Substitutions in a nanobody against a Bacillus globin

A helical tryptophan was the landmark of this site on a Bacillus globin, amid leucines, phenylalanines and a nearby glutamate. The binder was a 121-residue nanobody, numbered sequentially along its chain. All structures and binding effects described here came from computation, not experiment.

Target: MNVTINITSSKEEQQKVAVPIEVYQAFERLKRSWSSLMPKEELNFLFLNIQLIGDFGDALTLKRFSRDNPTQYAAALAHGWKPQEDVQLAANVKNFLKQWLEDHGASDDPEAQREFANKVTLYMMGHFAKQK

Starting nanobody: QVQLVESGGRLVQTGGSLRLSCAASGDLSNLIAMGWFRQAPGKEREFVAAITGIGGRTYYADSVAGRFTISRDNAKNTVALQMNSLKPEDTAIYYCAALLLLRDGSNYIYWGQGTQVTVSS

The predicted pose of the binder on its target:
């Protein structure tokens, strides 16, 4: 069951540092590219020295993040990185679901189901528009 | 636009020494690493050694560790491979490689044309 897996996530995964999705993607692309000439185990030498690498592409993304978030960046290098979940979106979708179930129960009514789907859809559209 | 030119490959006897050189030209301002690969007839190209652009850290394949030394002259953007205690198994075409961060944000690896090293019994 996926819920059980999430609850019992490995200690290694729980220790990983959440970083914005664009930072996560920069880490992963650079890891792939730089490992063509370096052992993967030694890539943290380059990441620790990111300020000395050129101001382009994924390297620039990491330079900015490390400058603005030096402790979070250092922790990500020490413990690994993972994409930041949208905690507020998840919480709000959960609240919409909870409220709808309290108002309608587990309804087989097609109109109630459609109304719920529309509410969640509108909330998500508004959420992504504000993040722009 | 980076060009790499290897030199120094020749025939040597088992137990001998040889120094390869790689001259790099073009824009190397964002060099990630330079290194050497080799390819023997009928085999896949294999990693030999690398040196980072920043900090000059060196890495070696297990098969050459302790016998080969990579070095770099930062001012001239040249990389050398000192090869000692050569064995017939070291016979190969040796290729210089340079990994750069390009201005469009991509990472690209440039290759030289290769220099032949032959180790006789």
């Amino acid at each position: 069951m996926n819920v059980t897996i999430n609850i019992t996530s490995s200690k290694e995964e729980q220790q990983k540092v959440a970083v914005p999705i664009e930072v996560y993607q920069a880490f992963e692309r650079l890891k792939r590219s730089w490992s063509s000439l370096m052992p993967k185990e030694e890539l943290n030498f380059l990441f620790l020295n990111i300020q000395l690498i050129g101001d382009f592409g994924d390297a620039l993304t990491l330079k900015r993040f490390s400058r603005d978030n030096p402790t979070q960046y250092a922790a990500a290098l020490a413990h690994g990185w993972k994409p930041q979940e949208d905690v507020q979106l998840a919480a709000n979708v959960k609240n919409f679901l909870k409220q709808w179930l309290e108002d309608h129960g587990a309804s087989d009514d097609p109109e109630a189901q459609r109304e719920f789907a529309n509410k969640v859809t509108l909330y998500m559209m508004g959420h992504f528009a504000k993040q722009k | 636009q980076v060009q790499l030119v290897e030199s120094g490959g020749r025939l040597v006897q088992t137990g001998g020494s040889l120094r390869l050189s790689c001259a790099a030209s073009g824009d190397l301002s964002n060099l990630i690493a330079m290194g050497w690969f080799r390819q023997a007839p009928g085999k896949e190209r294999e990693f030999v050694a690398a040196i980072t652009g920043i900090g000059g850290r060196t890495y070696y394949a297990d098969s050459v560790a302790g016998r080969f030394t990579i070095s770099r002259d930062n001012a001239k953007n040249t990389v050398a491979l000192q090869m000692n205690s050569l064995k017939p198994e070291d016979t190969a075409i040796y290729y210089c490689a340079a990994l750069l961060l390009l201005r469009d944000g991509s990472n690209y690896i440039y290759w030289g044309q290769g220099t032949q090293v032959t180790v006789s019994s």

At the start, the binder's Ile32 and Leu99 rested on target Trp34, CDR2 covered the target from Met38 to Phe45, and CDR3 reached target Phe56. Each candidate was built from and compared with the incumbent, the best design so far.

1. I109N strengthened predicted binding and became the incumbent. In CDR3, isoleucine had only grazed target Ser36, whereas asparagine hydrogen-bonded to it. A polar partner probably suited that hydroxyl, although binder Asn30 lost its bond to the backbone of target Gly54.

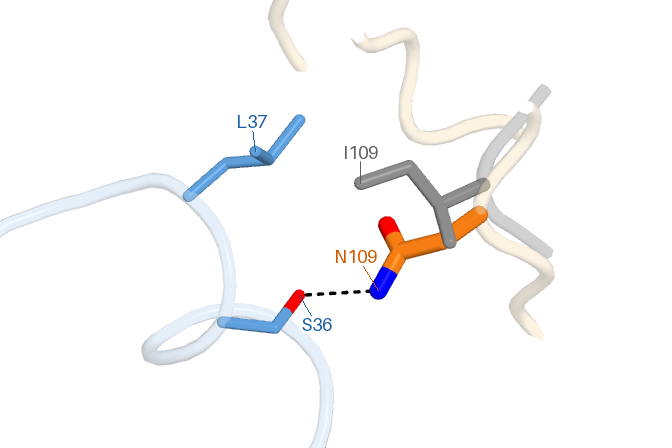
Binder I109N beside target Ser36 and Leu37, with the old side chain gray, the new one orange and target residues blue. Dashes in these pictures mark polar contacts in a single prediction; the text follows the consensus of the predictions, so the two can differ.

2. R57Q scored far below the incumbent. The CDR2 arginine had formed a salt bridge with target Glu42 and lain against target Phe45. With glutamine, no reliable binding arrangement emerged, suggesting that arginine's charge, reach or both mattered.

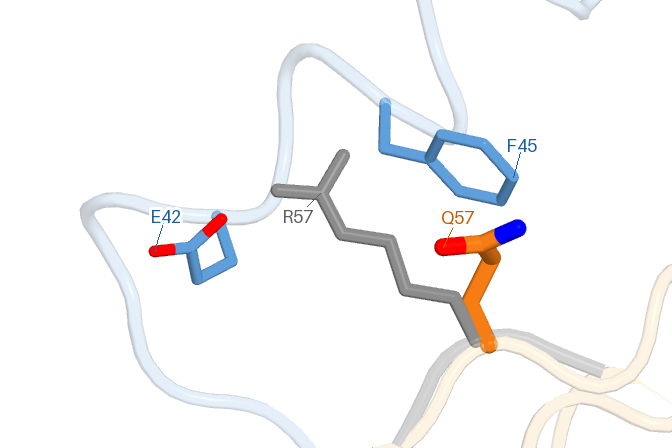
R57Q laid onto the earlier pose, with target Glu42 and Phe45.

3. With M34S and N107S together, predicted affinity increased, and both were carried forward. Binder Ser34 in CDR1 brushed target Leu37, where methionine had made no steady contact. In CDR3, Ser107 kept asparagine's hydrogen bond to target Trp34 but gave up its packing on target Ser33. Neither substitution could be credited alone.

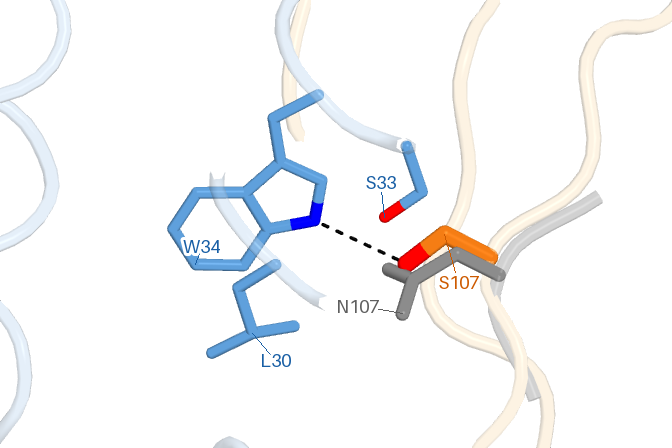
N107S with target Leu30, Ser33 and Trp34.

4. N30G was expected to hurt and was dropped. The CDR1 asparagine had lightly touched target Gly54 and Phe56, while glycine made no lasting contact. Losing that touch, or loosening the loop, may have been the cost.

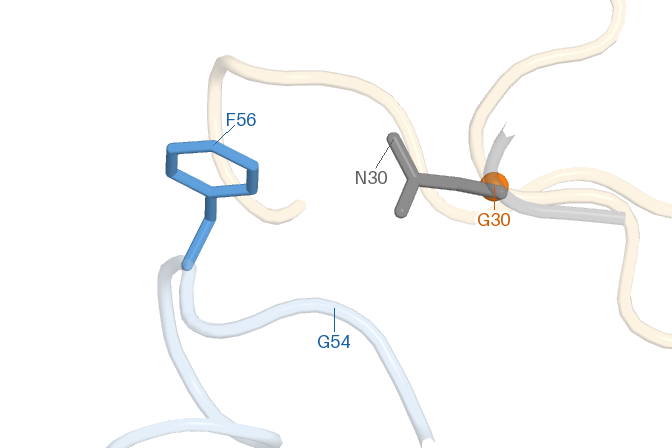
N30G near target Gly54 and Phe56.

5. L101F weakened the modelled interaction. The CDR3 leucine had sat against target Gly54 and Phe56, and phenylalanine added target Trp34, Ile53 and Ala59. Binder Asn30 regained its backbone bond, but framework Phe47 left target Pro39. Wider coverage did not make a better design.

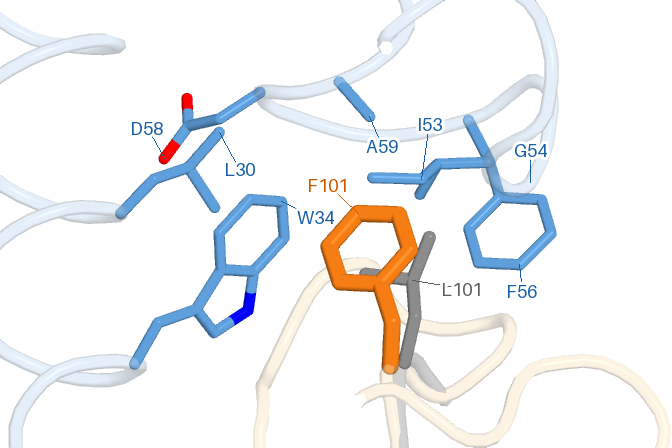
L101F among target Leu30, Trp34, Ile53, Gly54, Phe56, Asp58 and Ala59.

6. T52W made predicted binding much weaker, and no dependable pose was found. The CDR2 threonine had nestled against target Met38 and Phe45, a space probably too tight for an indole ring.

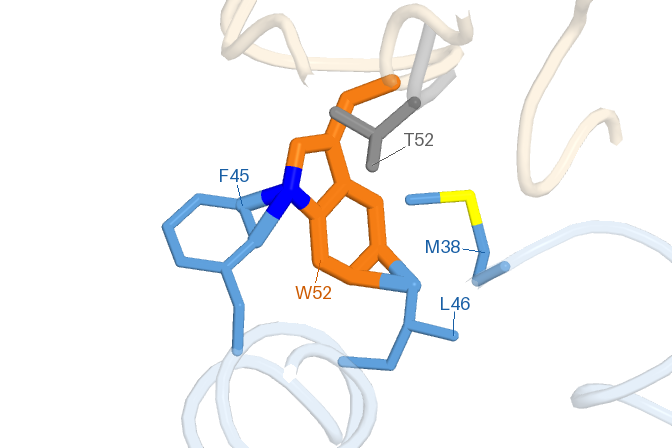
T52W with target Met38, Phe45 and Leu46.

7. G55S scored well below the incumbent. The CDR2 glycine had just reached target Phe45; serine leaned on it and hydrogen-bonded to target Glu42. However, binder Ala33 and Thr52 lost target Met38, and Phe47 lost target Pro39. The loop may have needed glycine's flexibility or small size.

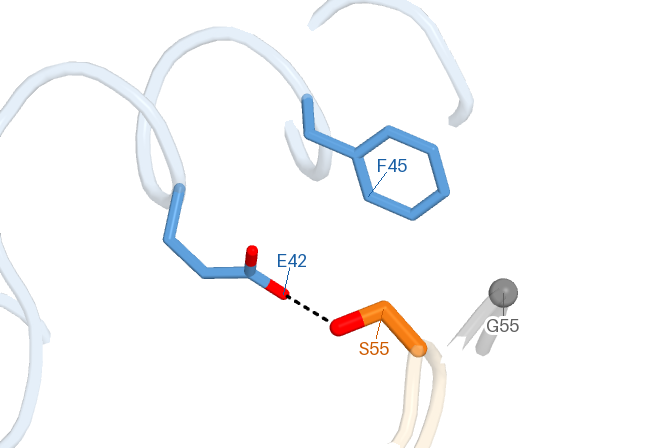
G55S beside target Glu42 and Phe45.

8. L101Y left predicted affinity about the same, so leucine stayed. Tyrosine spread over target Leu30, Trp34, Ile53, Phe56 and Ala59, and hydrogen-bonded to the target backbone at Phe56, Asp58 and Ala59. Those bonds perhaps offset a cost of the ring, since phenylalanine had fared worse. Binder Ile32, Ala33 and Phe47 each lost some packing.

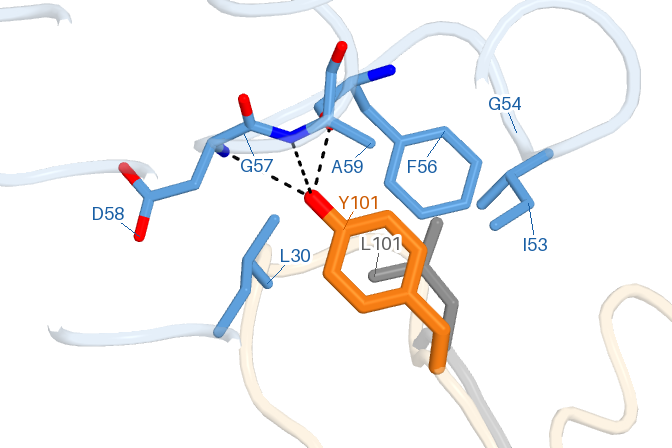
L101Y among target Leu30, Ile53, Gly54, Phe56, Gly57, Asp58 and Ala59.

9. A50Q sharply decreased predicted affinity. Alanine in CDR2 had only skimmed target Leu37, and the glutamine variant had no trustworthy pose. A long polar side chain likely crowded this hydrophobic patch.

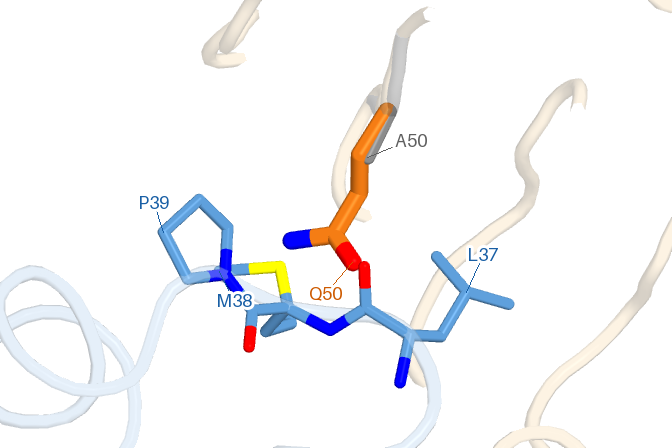
A50Q laid onto the earlier pose, with target Leu37, Met38 and Pro39.

10. S34L and L101I, made together, scored far below the incumbent. Binder Ser34 had been at the edge of target Leu37, and Leu101 against target Gly54 and Phe56; afterwards the complex could not be placed with confidence. Bulk at the first position or beta-branching at the second could have been responsible.

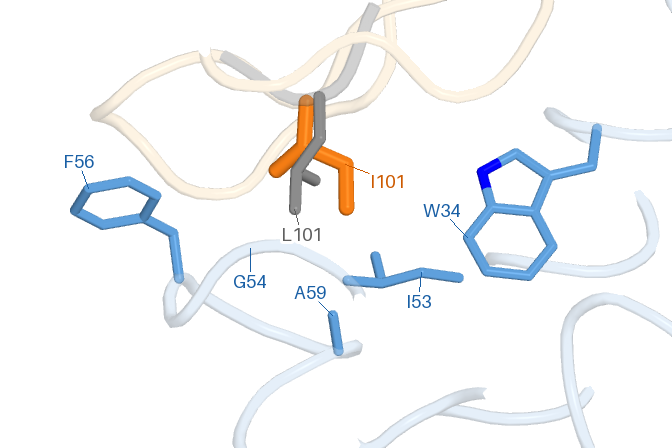
L101I with target Trp34, Ile53, Gly54, Phe56 and Ala59.

11. Under I32Y, the modelled interaction got much weaker. The CDR1 isoleucine had fitted among target Trp34, Leu46 and Ile53. Tyrosine kept Leu46 but otherwise met target Met38 and Glu42, hydrogen-bonding to the latter. The pose shifted and binder Thr52 left target Met38 and Phe45, as though the ring could not fit where isoleucine had.

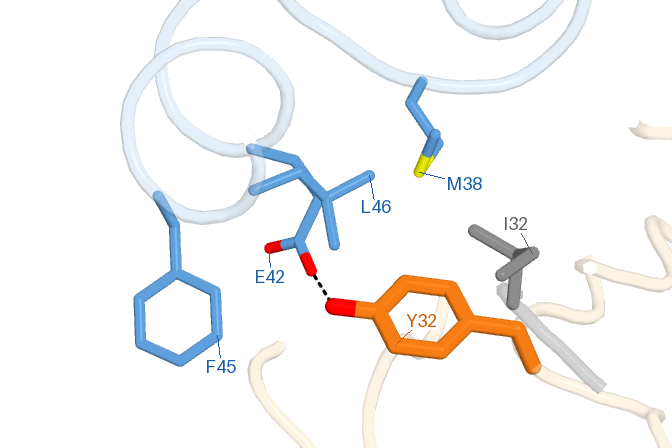
I32Y with target Met38, Glu42, Phe45 and Leu46, the old binder laid onto the new pose.

12. S34Y with Y59N gave weaker predicted binding. Binder Tyr34, like serine, hardly met target Leu37. In CDR2, Asn59 kept tyrosine's contacts with target Pro39 and Glu42 but not Met38. Binder Ile32, Phe47 and Thr52 also lost contacts, and the two substitutions' effects could not be separated.

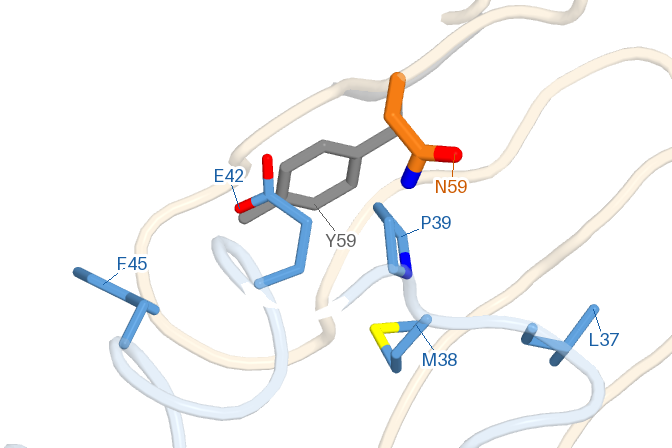
Y59N with target Leu37, Met38, Pro39, Glu42 and Phe45.

13. L99I was expected to hurt badly. Both isomers at this CDR3 position lay against target Trp34 and Leu37. Elsewhere, the binder gained packing on target Leu37 but lost some on Pro39, Phe45 and Leu46. Branching nearer the backbone may have changed how it sat.

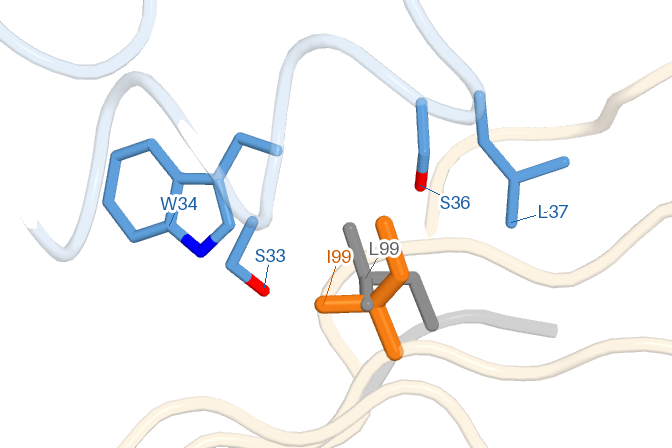
L99I with target Ser33, Trp34, Ser36 and Leu37.

14. Predicted binding was far weaker with G105T. The CDR3 glycine had passed close to target Phe56, Gly57 and Asp58, whereas threonine held no steady contact. Distant packing on target Pro39, Phe45 and Leu46 also went, possibly because threonine disfavored the loop's shape.

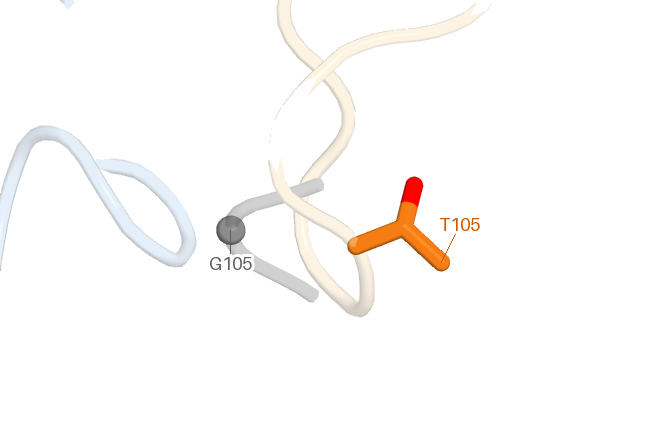
G105T, with the old binder laid onto the new pose and no target residue close enough to draw.

15. Y59V scored above the incumbent and replaced it. Valine gave up tyrosine's contact with target Met38 while staying on target Pro39 and Glu42. Binder Thr52 gained target Leu46, Ala97 reached target Leu37, and Asn109 bonded to the backbone of target Ser36. A compact hydrophobic side chain may have let the surfaces settle closer.

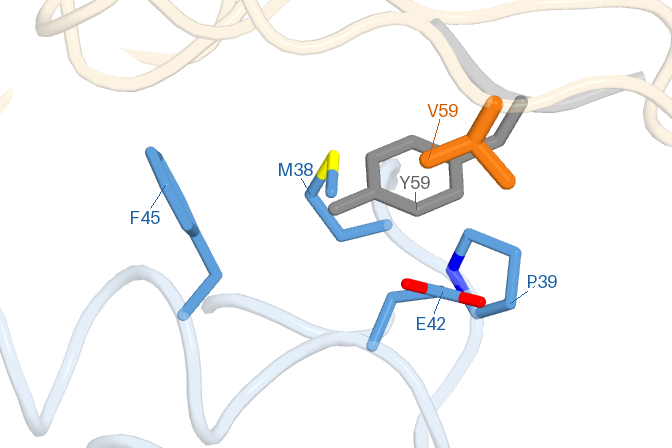
Y59V with target Met38, Pro39, Glu42 and Phe45.

16. With R103W, predicted affinity decreased steeply. The CDR3 arginine had lain against target Phe56, and tryptophan yielded no convincing pose. A flexible, charged side chain apparently suited this spot better than a rigid ring system.

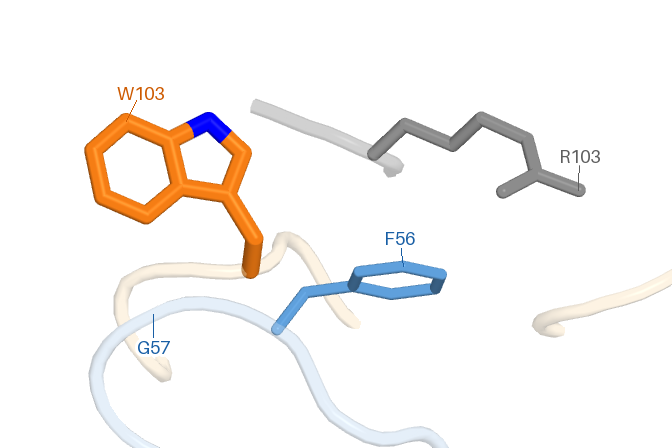
R103W laid onto the earlier pose, with target Phe56 and Gly57.

17. T52Y greatly weakened the modelled interaction. Tyrosine kept threonine's contacts with target Met38 and Phe45, lost target Leu46, and hydrogen-bonded to the side chain and backbone of target Glu42. Binder Ala97 and Asn109 came off target Leu37. As with tryptophan, excess bulk was the likely problem.

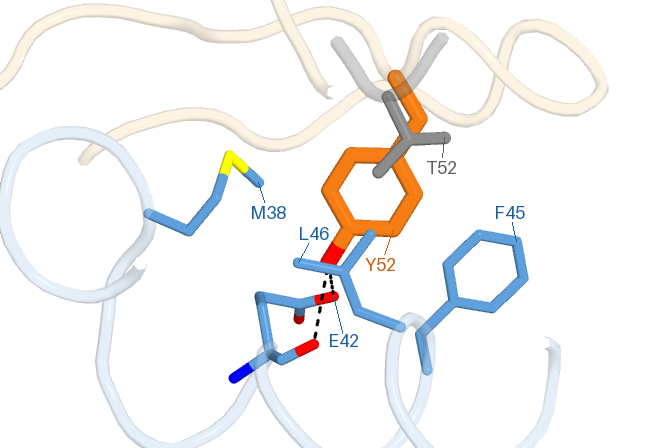
T52Y with target Met38, Glu42, Phe45 and Leu46.

The best design was candidate 15, carrying M34S, Y59V, N107S and I109N. It scored far above the starting nanobody, with moderate confidence in its predicted interface.

Final nanobody: QVQLVESGGRLVQTGGSLRLSCAASGDLSNLIASGWFRQAPGKEREFVAAITGIGGRTVYADSVAGRFTISRDNAKNTVALQMNSLKPEDTAIYYCAALLLLRDGSSYNYWGQGTQVTVSS

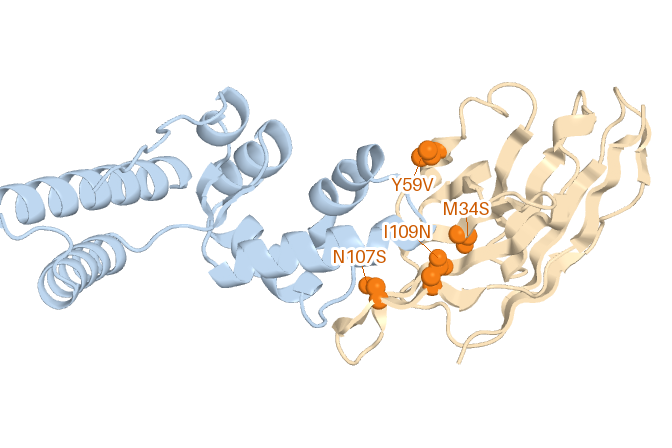
The final complex, with the target pale blue, the binder pale orange and side chains that differ from the start as orange spheres.

The predictions favored a close aliphatic fit around target Trp34, supplied by binder Ile32 and Leu99, with Leu101 against target Gly54 and Phe56. In CDR2 they favored compact side chains: Ala50 near target Leu37, Thr52 against target Met38, Phe45 and Leu46, and Val59 on target Pro39. Binder Arg57 paired with target Glu42, and Arg103 covered target Phe56. Small polar residues supplied hydrogen bonds, binder Asn109 to target Ser36 and Ser107 to target Trp34, although Ser107 was only tested alongside Ser34.

The changes to avoid, by these predictions, were aromatic rings at binder positions 32, 52 and 103, glutamine at 50 or 57, isoleucine at 99, and the replacements tried for Gly55 and Gly105. New hydrogen bonds to target Glu42 repeatedly accompanied much weaker predicted binding, so preserving the existing hydrophobic fit appeared to matter more than adding contacts.